The target is a DUF86 domain-containing protein from Cyanobacteriota, or possibly one domain of it, with the sequence: MSRDSASLIDIVRDGELILQFAQGVSREQLESDVMRQSAILYQITIMGEATKRLSREFRSQHTEVPWDDIAGMRDMIAHQYDRLDMNIVWQVIQRNIPDLLIMIVPLLPVQDD

The starting design is an 82-residue minibinder with the sequence: VSGETEEERKARLRRRVRRRMARRKAIYEKSMRLFGTHLRNAEKDGAPPSEIARIKRRGENNTENYEAIMKGLQEELDELSR

Here is the predicted structure of the unmutated complex.
């Protein structure tokens, strides 16, 4: 399996875990749930790292995906050392992650025999 | 001595094409579930009409691409069955 294929699988898995960790949780509940916040931030970080592993060639073939935004998504959320911008965290969960997954899932590898 | 007849080669190749078709279908079904959830959430949250239209267009393009890929694979399968 190529590095790009493995990275795509990881990106999708990481994105789906973010949505799973937030499933059924209101914004108010998330704002008071430090453990869930930490789990989501960790997955966002890993998703960004997986995106950085994609080759320049692959990313240039799929310019419809905002690869640099994915790779830097943690930095957008972490406004200060010990404070999260919960407006941005909520938007990332409700809009950005789903939007990214609909663009990336169709790119998942098809295994030959 | 190879040991594989032409019919055995075609049968092996047909199985490979069928597995690729099954994998493409599984990916497509996953993507369409994600599109559905994303669209419902965007509508519930009052996203602008232009954003709703963009999501819908991406879903339509995904279906068109999937159908074109599957048509090509079916043609390949048909060739191996002649």
């Amino acid at each position: 399996m190529s590095r790009d294929s493995a990275s795509l699988i990881d990106i999708v898995r990481d994105g789906e875990l973010i949505l799973q960790f937030a499933q059924g949780v209101s914004r108010e509940q998330l704002e008071s749930d430090v453990m869930r916040q930490s789990a989501i931030l960790y997955q966002i970080t890993i998703m960004g790292e997986a995106t950085k592993r994609l080759s320049r060639e692959f990313r240039s073939q799929h310019t419809e995906v905002p690869w640099d935004d994915i790779a830097g998504m943690r930095d957008m959320i972490a406004h200060q050392y010990d404070r999260l911008d919960m407006n941005i965290v909520w938007q990332v969960i409700q809009r950005n992650i789903p939007d990214l997954l609909i663009m990336i899932v169709p790119l998942l590898p098809v295994q030959d025999d | 001595v190879s040991g594989e007849t032409e019919e055995e080669r075609k049968a092996r190749l047909r199985r490979r094409v069928r597995r690729r078709m099954a994998r493409r279908k599984a990916i497509y079904e996953k993507s369409m579930r994600l599109f559905g959830t994303h669209l419902r959430n965007a509508e519930k949250d009052g996203a602008p009409p232009s954003e709703i239209a963009r999501i819908k267009r991406r879903g339509e393009n995904n279906t068109e691409n999937y159908e074109a890929i599957m048509k090509g694979l079916q043609e390949e399968l048909d060739e191996l069955s002649r």

The site centers on a helical stretch of the target, where Arg95 and Asp99 adjoin a hydrophobic surface formed by Pro98, Leu101, Ile102, Met103, Val105 and Pro106. Target Glu16 lies alongside, and a loop from Leu108 ends in the acidic Asp112 and Asp113. Binder helix 1 runs along this site, while helix 2 reaches target Arg95, Asp99 and Met103.

All structures and effects on binding are computed predictions, not measurements. Each design is made from and compared with the reference, the best design so far, which is initially the starting design.

## Design 1

R54M and I55M, both in helix 2, are together predicted to weaken binding. In the reference, binder Arg54 forms a salt bridge with target Asp99, and binder Ile55 grazes target Ile102. Methionine cannot supply that charge pair, which may contribute, but the variant has no reliable pose to show it.

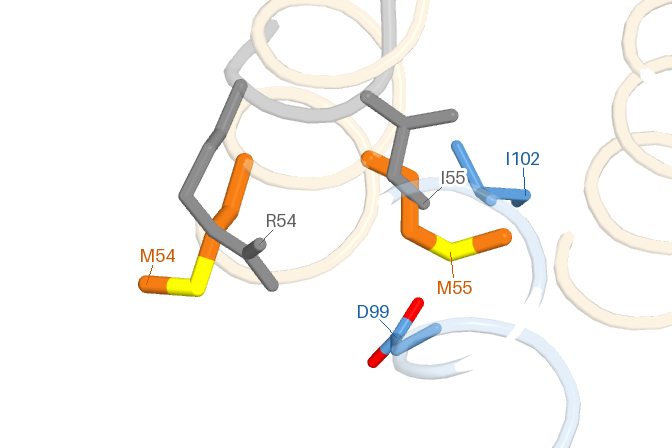
R54M and I55M near target Asp99 and Ile102, with old side chains in gray, new ones in orange and target residues in blue. Each close-up shows one of several predicted models, with close polar atoms joined by dashes; only those that persist from model to model count as bonds in the text.

## Design 2

With R20K, R24H, R58I and N62Y, predicted affinity falls. Binder Arg20 ordinarily rests on target Val110 and pairs with Asp112, while binder Arg58 lies against target Met103. The other two positions make only marginal contact. The new complex is too uncertain to assign the loss to any one mutation.

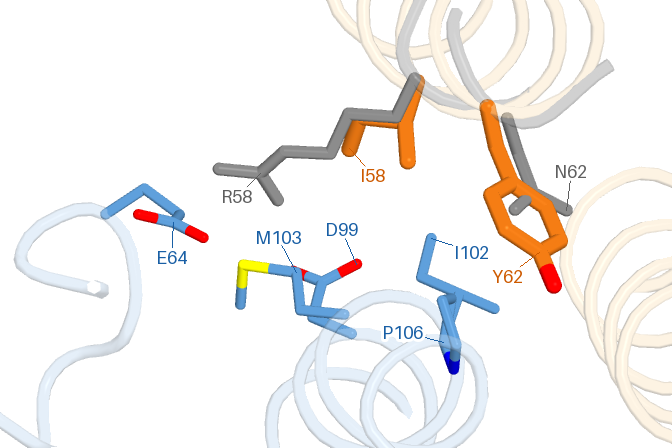
R58I and N62Y with target Asp99, Ile102, Met103 and Pro106.

## Design 3

The combination of L34F, A42E, E51D and R54P is predicted to be strongly deleterious. It alters binder Leu34, which covers target Leu101 and Val105, and both helix 2 salt bridges, to target Arg95 and Asp99. No dependable pose emerges, though proline at position 54 could both remove a charge pair and distort the helix.

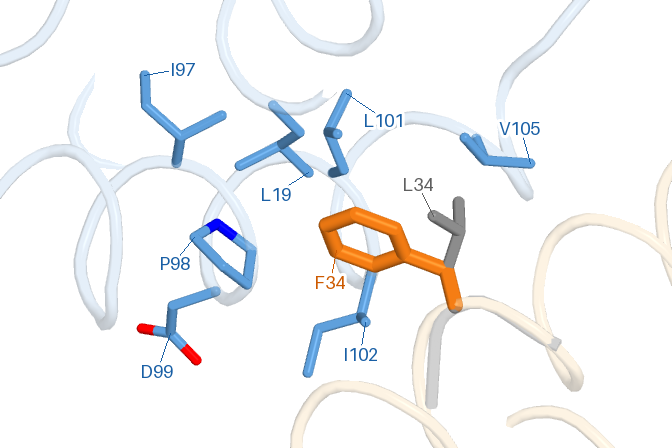
L34F, overlaid on the reference pose, among target Pro98, Leu101, Ile102 and Val105.

## Design 4

R23F with A42E is predicted to impair binding severely. Binder Arg23 donates a hydrogen bond to the backbone of target Pro109, which a phenylalanine side chain cannot do. Binder Ala42 sits at the edge of target Arg95, where glutamate might seem complementary, but the variant cannot be placed well enough to assess either change.

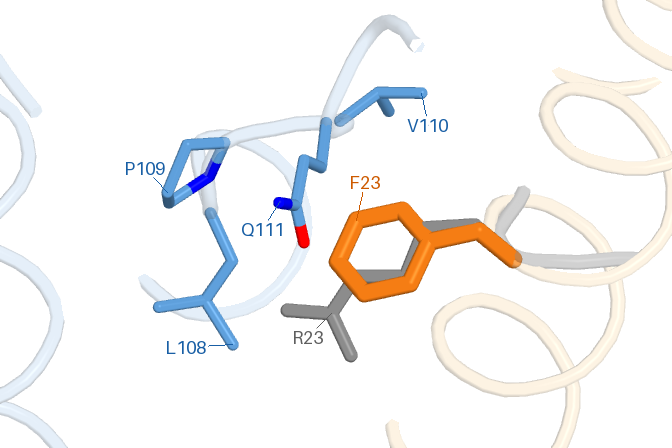
R23F, overlaid on the reference pose, beside target Leu108 to Gln111.

## Design 5

R20N, R23L, R24L and F35I are jointly predicted to be deleterious. Three binder arginines facing the target's terminal loop are removed, along with the aromatic ring on target Ile102. Reduced attraction to the acidic terminus is a possible cause, although the new contacts are unresolved.

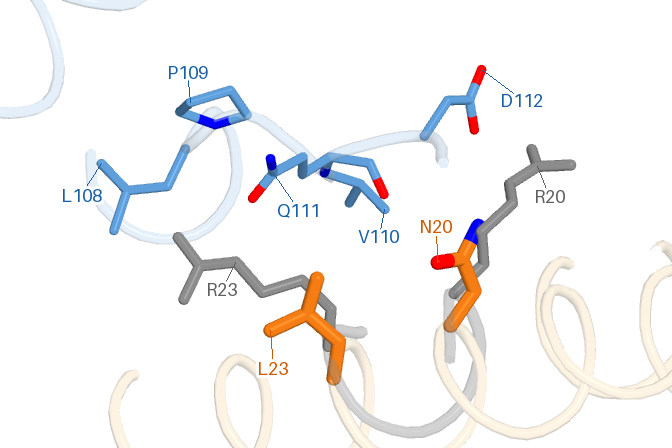
R20N and R23L, overlaid on the reference pose, beside target Leu108 to Asp112.

## Design 6

Predicted affinity falls sharply with I27Y, S31F, A47Q and I55V. Binder Ile27 and Ser31, a turn apart in helix 1, both sit against target Val105 and Pro106, while the other two positions are peripheral. Two added aromatic rings may crowd this patch, but no trustworthy pose confirms it.

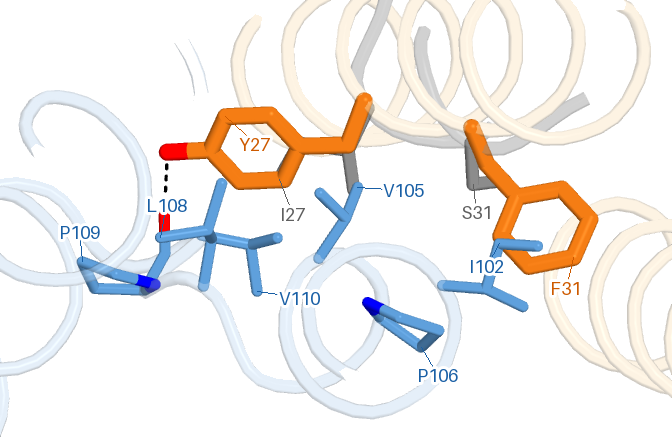
I27Y and S31F with target Ile102, Val105, Pro106 and Leu108.

## Design 7

R54M with R58K is predicted to be neutral, and the reference is retained. Binder Met54 makes no stable contact, but Lys58 forms a salt bridge with target Asp99, whereas the arginine it replaces lies on target Met103. The charge pair thus moves one turn along helix 2, which may explain the contrast with design 1, although that design also carries I55M.

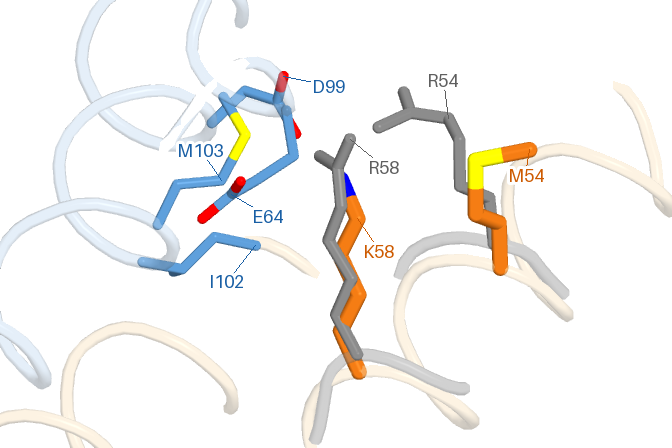
R58K and R54M with target Asp99, Ile102 and Met103.

## Design 8

H38Y, K44R, E60K and N62Y are predicted to weaken binding greatly. Of the binder residues replaced, only His38 is closely engaged, hydrogen bonding to target Asp99 amid Arg95, Pro98 and Ile102. The larger tyrosine may fit poorly there, but the mutation is not isolated and the binder's placement is uncertain.

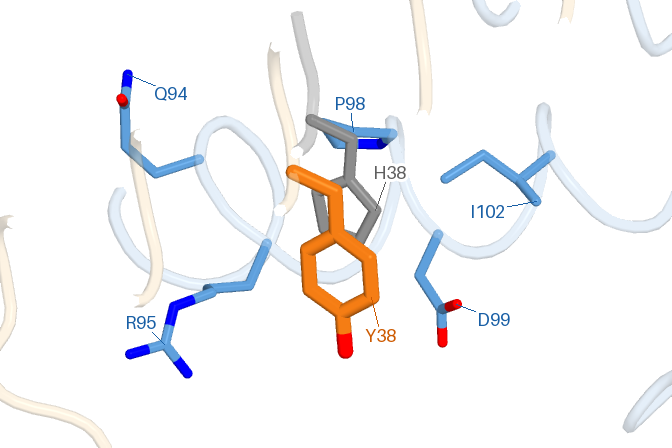
H38Y among target Arg95, Pro98, Asp99 and Ile102.

## Design 9

The pair M32L and R58Q is predicted to impair binding. Binder position 32 has no lasting contact before or after. Position 58 exchanges target Met103 for Ile102, and binder Ser31 loses target Val105, as it also does in design 7. These small shifts do not clearly explain the result.

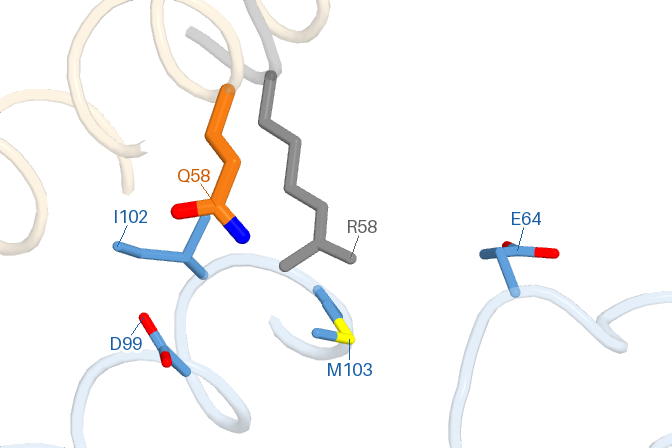
R58Q with target Asp99, Ile102 and Met103.

## Design 10

R23L, R24V, K30V and A42Y produce a large fall in predicted affinity. Leucine cannot reproduce the hydrogen bond from binder Arg23 to the backbone of target Pro109, nor valine the salt bridge from binder Lys30 to target Glu16. Those polar losses are plausible causes, though the complex is not modelled with confidence.

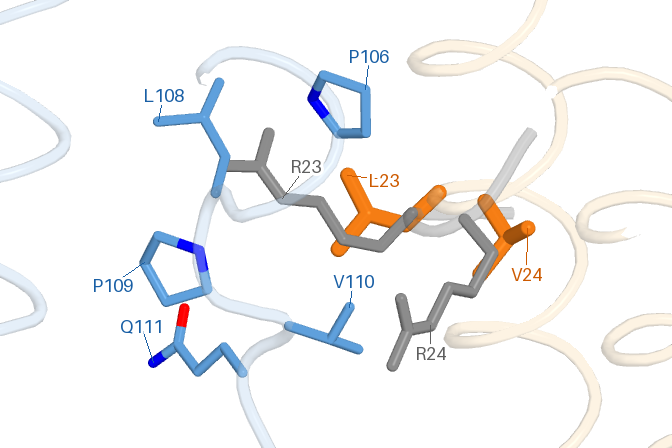
R23L and R24V, overlaid on the reference pose, near target Pro106, Pro109 and Val110.

## Design 11

Together, F35D and I55A are predicted to be highly deleterious. Binder Phe35 lies against target Ile102, and binder Ile55 brushes it from the other helix. No reliable pose is found, but a carboxylate and a small alanine would probably give this hydrophobic residue poor cover.

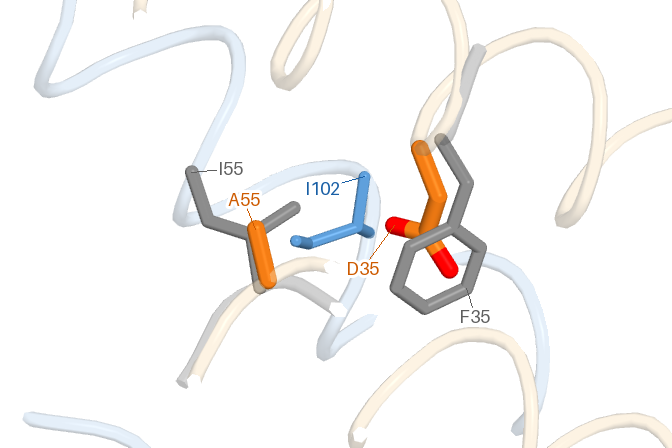
F35D and I55A, overlaid on the reference pose, beside target Ile102.

## Design 12

S31W and N62R are predicted to strengthen binding greatly, and this design becomes the reference. Where binder Ser31 touches target Val105 and Pro106, Trp31 covers target Ile102 and Pro106 and hydrogen bonds to the Ile102 backbone. Binder Arg62 settles onto target Pro106, which asparagine only grazes. Farther away, binder Arg19 switches from target Asp113 to Asp112, which binder Arg23 also engages. Fuller burial of the target helix may underlie the gain, but neither mutation is tested alone.

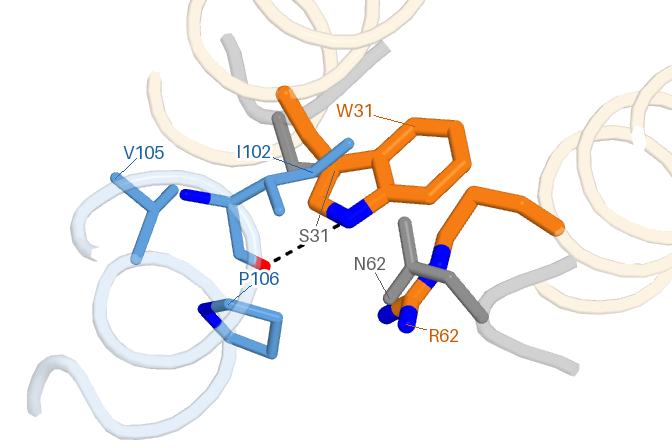
S31W and N62R with target Ile102, Val105 and Pro106.

## Design 13

With R20I and the reversion W31S, predicted affinity rises. Binder Ile20, like the arginine before it, only skims target Val110 and Gln111, and binder Ser31 gives up the tryptophan's contacts. Elsewhere, binder Arg16 gains a hydrogen bond to target Gln111, and binder His38 regains target Pro98. The local contacts do not explain the gain, but tryptophan is evidently dispensable here. This design, carrying R20I and N62R relative to the start, becomes the reference.

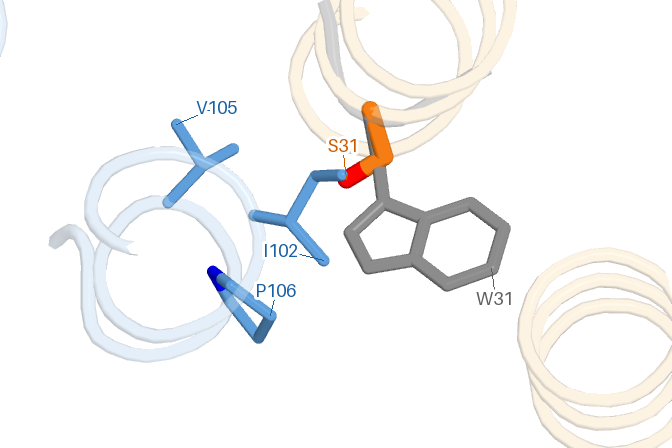
W31S with target Ile102, Val105 and Pro106.

## Design 14

R19Y, R24V, A42L and R62K are predicted to impair binding substantially. In the reference, binder Arg19 pairs with target Asp112, and binder Arg24 rests on target Val110. Binder Arg62 lies on target Pro106 and hydrogen bonds to the Ile102 backbone. Tyrosine forfeits the charge pair and lysine may not reproduce the hydrogen bond, but the resulting arrangement is unclear.

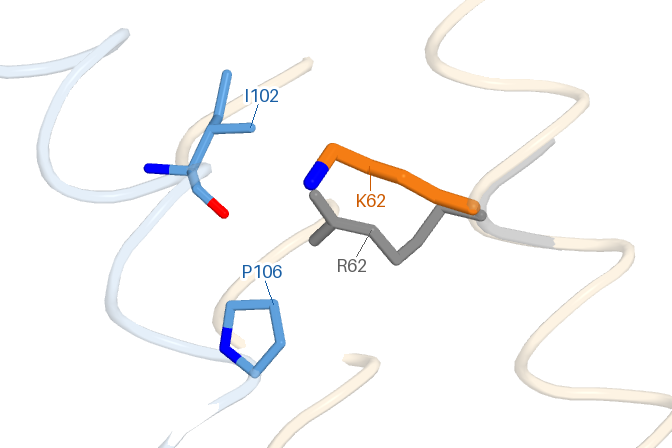
R62K, overlaid on the reference pose, near target Ile102 and Pro106.

## Design 15

Combining R23Q with R62N is predicted to weaken binding. Binder Gln23 keeps the contact with target Val110 and adds Gln111, hydrogen bonding to its backbone, while binder Arg16 replaces Arg19 as the partner of target Asp112. Binder Asn62 stays on target Pro106 but lacks the arginine's bond to the Ile102 backbone. That loss, with the loss of the bond from binder Arg16 to target Gln111, may outweigh the gains.

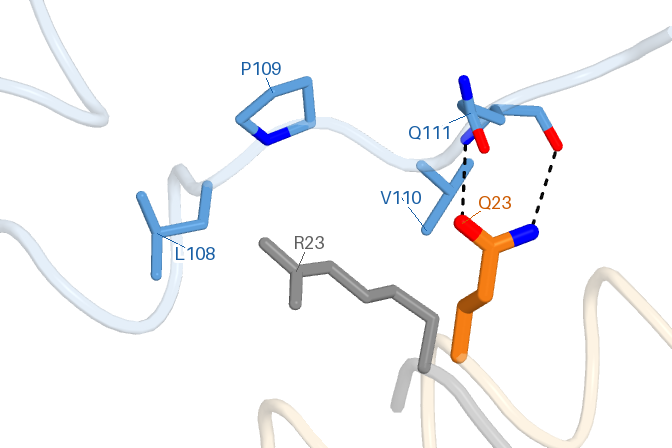
R23Q beside target Leu108, Pro109, Val110 and Gln111.

## Design 16

R23Q with R58M is predicted to be deleterious. Binder Gln23 engages the loop as in design 15. Position 58, whose arginine pairs with target Asp99 in the current reference, trades that salt bridge for methionine packing on target Asp99, Ile102 and Met103. Binder Arg54 also comes near the like-charged target Arg95. In this setting, the packing may not repay the electrostatic cost.

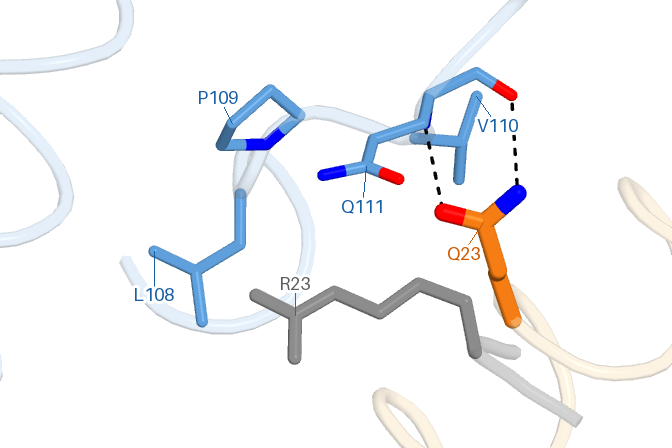
R23Q with the target loop from Leu108 to Gln111.

## Design 17

Predicted affinity falls steeply with R23Q and F35V. Binder Gln23 again bonds to the backbone of target Gln111. Binder Val35 still touches target Ile102, a contact that binder Leu34 loses and Arg58 gains. The smaller valine may cover Ile102 less well with these neighbors, although the contacts do not account for the size of the effect.

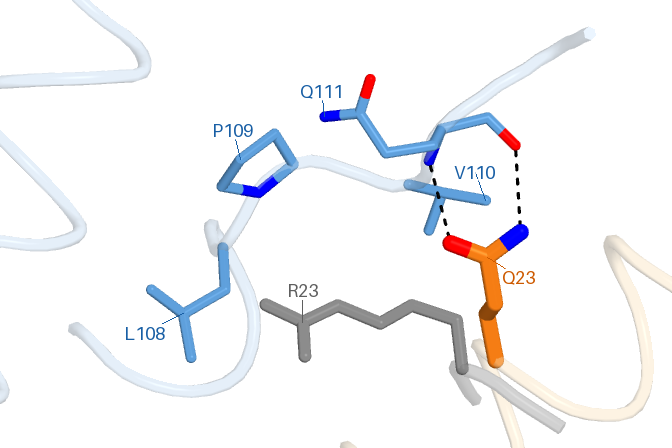
R23Q near target Pro109, Val110 and Gln111.

## Design 18

The set R19K, I27V, D45L and R62E is predicted to weaken binding markedly. It shortens binder Ile27, which lies on target Val105 and Leu108, and removes the charge that binder Asp45 offers target Arg95. Glutamate at position 62 also cannot donate a hydrogen bond to the backbone of target Ile102. Without a credible pose, these possible causes cannot be separated.

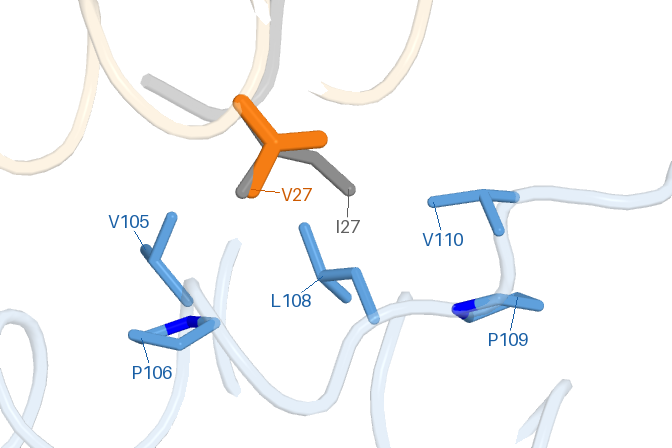
I27V with target Val105, Pro106 and Leu108.

## Design 19

R23Q, F35V, R58M and R62N together are predicted to improve binding, and all are carried forward. Binder Gln23 bonds to the backbone of target Gln111. Binder Val35 and Met58 both meet target Ile102, with the methionine also spanning target Asp99 and Met103. Unlike in design 15, binder Asn62 preserves the hydrogen bond to the backbone of target Ile102. Binder Ile27 adds target Pro106, and binder Ser31 closes onto target Val105.

These same mutations lower predicted affinity as pairs in designs 15 to 17. Because binder positions 35, 58 and 62 converge on target Ile102, a reasonable inference is that their side chains fit as a set, which partial replacement disrupts.

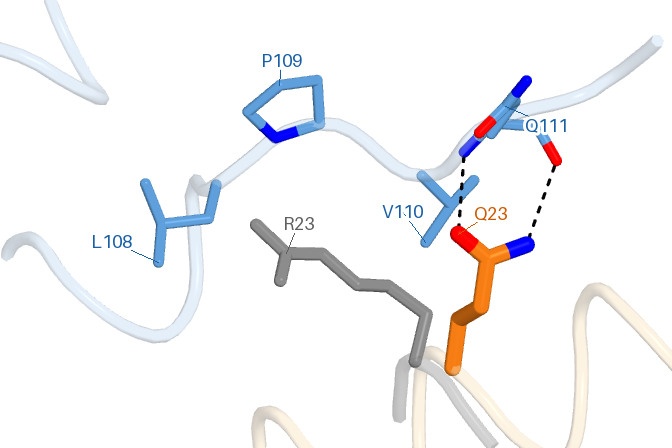
R23Q alongside target residues Leu108 to Gln111.

## Final design and target preferences

Design 19 is the best overall, with a confidently modelled interface and far stronger predicted binding than the start. It carries R20I, R23Q, F35V and R58M, and its sequence is: VSGETEEERKARLRRRVRRIMAQRKAIYEKSMRLVGTHLRNAEKDGAPPSEIARIKRMGENNTENYEAIMKGLQEELDELSR

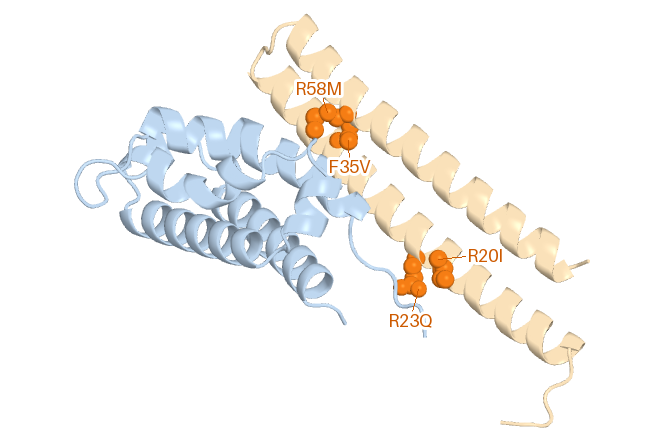
The final complex, with the target in pale blue, the binder in pale orange and side chains that differ from the start as orange spheres.

The predictions favor a hydrophobic center matched to the target helix. Aliphatic Ile27 and Leu34 of the binder, with a small Ser31 between them, cover target Leu101, Val105, Pro106 and Leu108, although tryptophan can also be accommodated at position 31. Around target Ile102, the preferred binder set is hydrophobic Val35, flexible Met58 and the hydrogen bond donor Asn62. Phenylalanine with two arginines also serves at these positions, but the tested mixtures of the two sets have lower predicted affinity than either.

Polar contacts flank this center. Binder His38 and Arg54 engage target Asp99, acidic Glu51 pairs with target Arg95, and basic Lys30 pairs with target Glu16. At the terminal loop, the predictions favor a side chain at binder position 23 that can donate a hydrogen bond to the target backbone, and an arginine at position 16 or 19 for target Asp112.

The predictions disfavor designs with hydrophobic residues at binder position 23, acidic residues at 35 or 62, tyrosine at 38, proline at 54, or replacements of Ile27 or Ala42. Each of these occurs only alongside other mutations, so they are cautions and not isolated effects.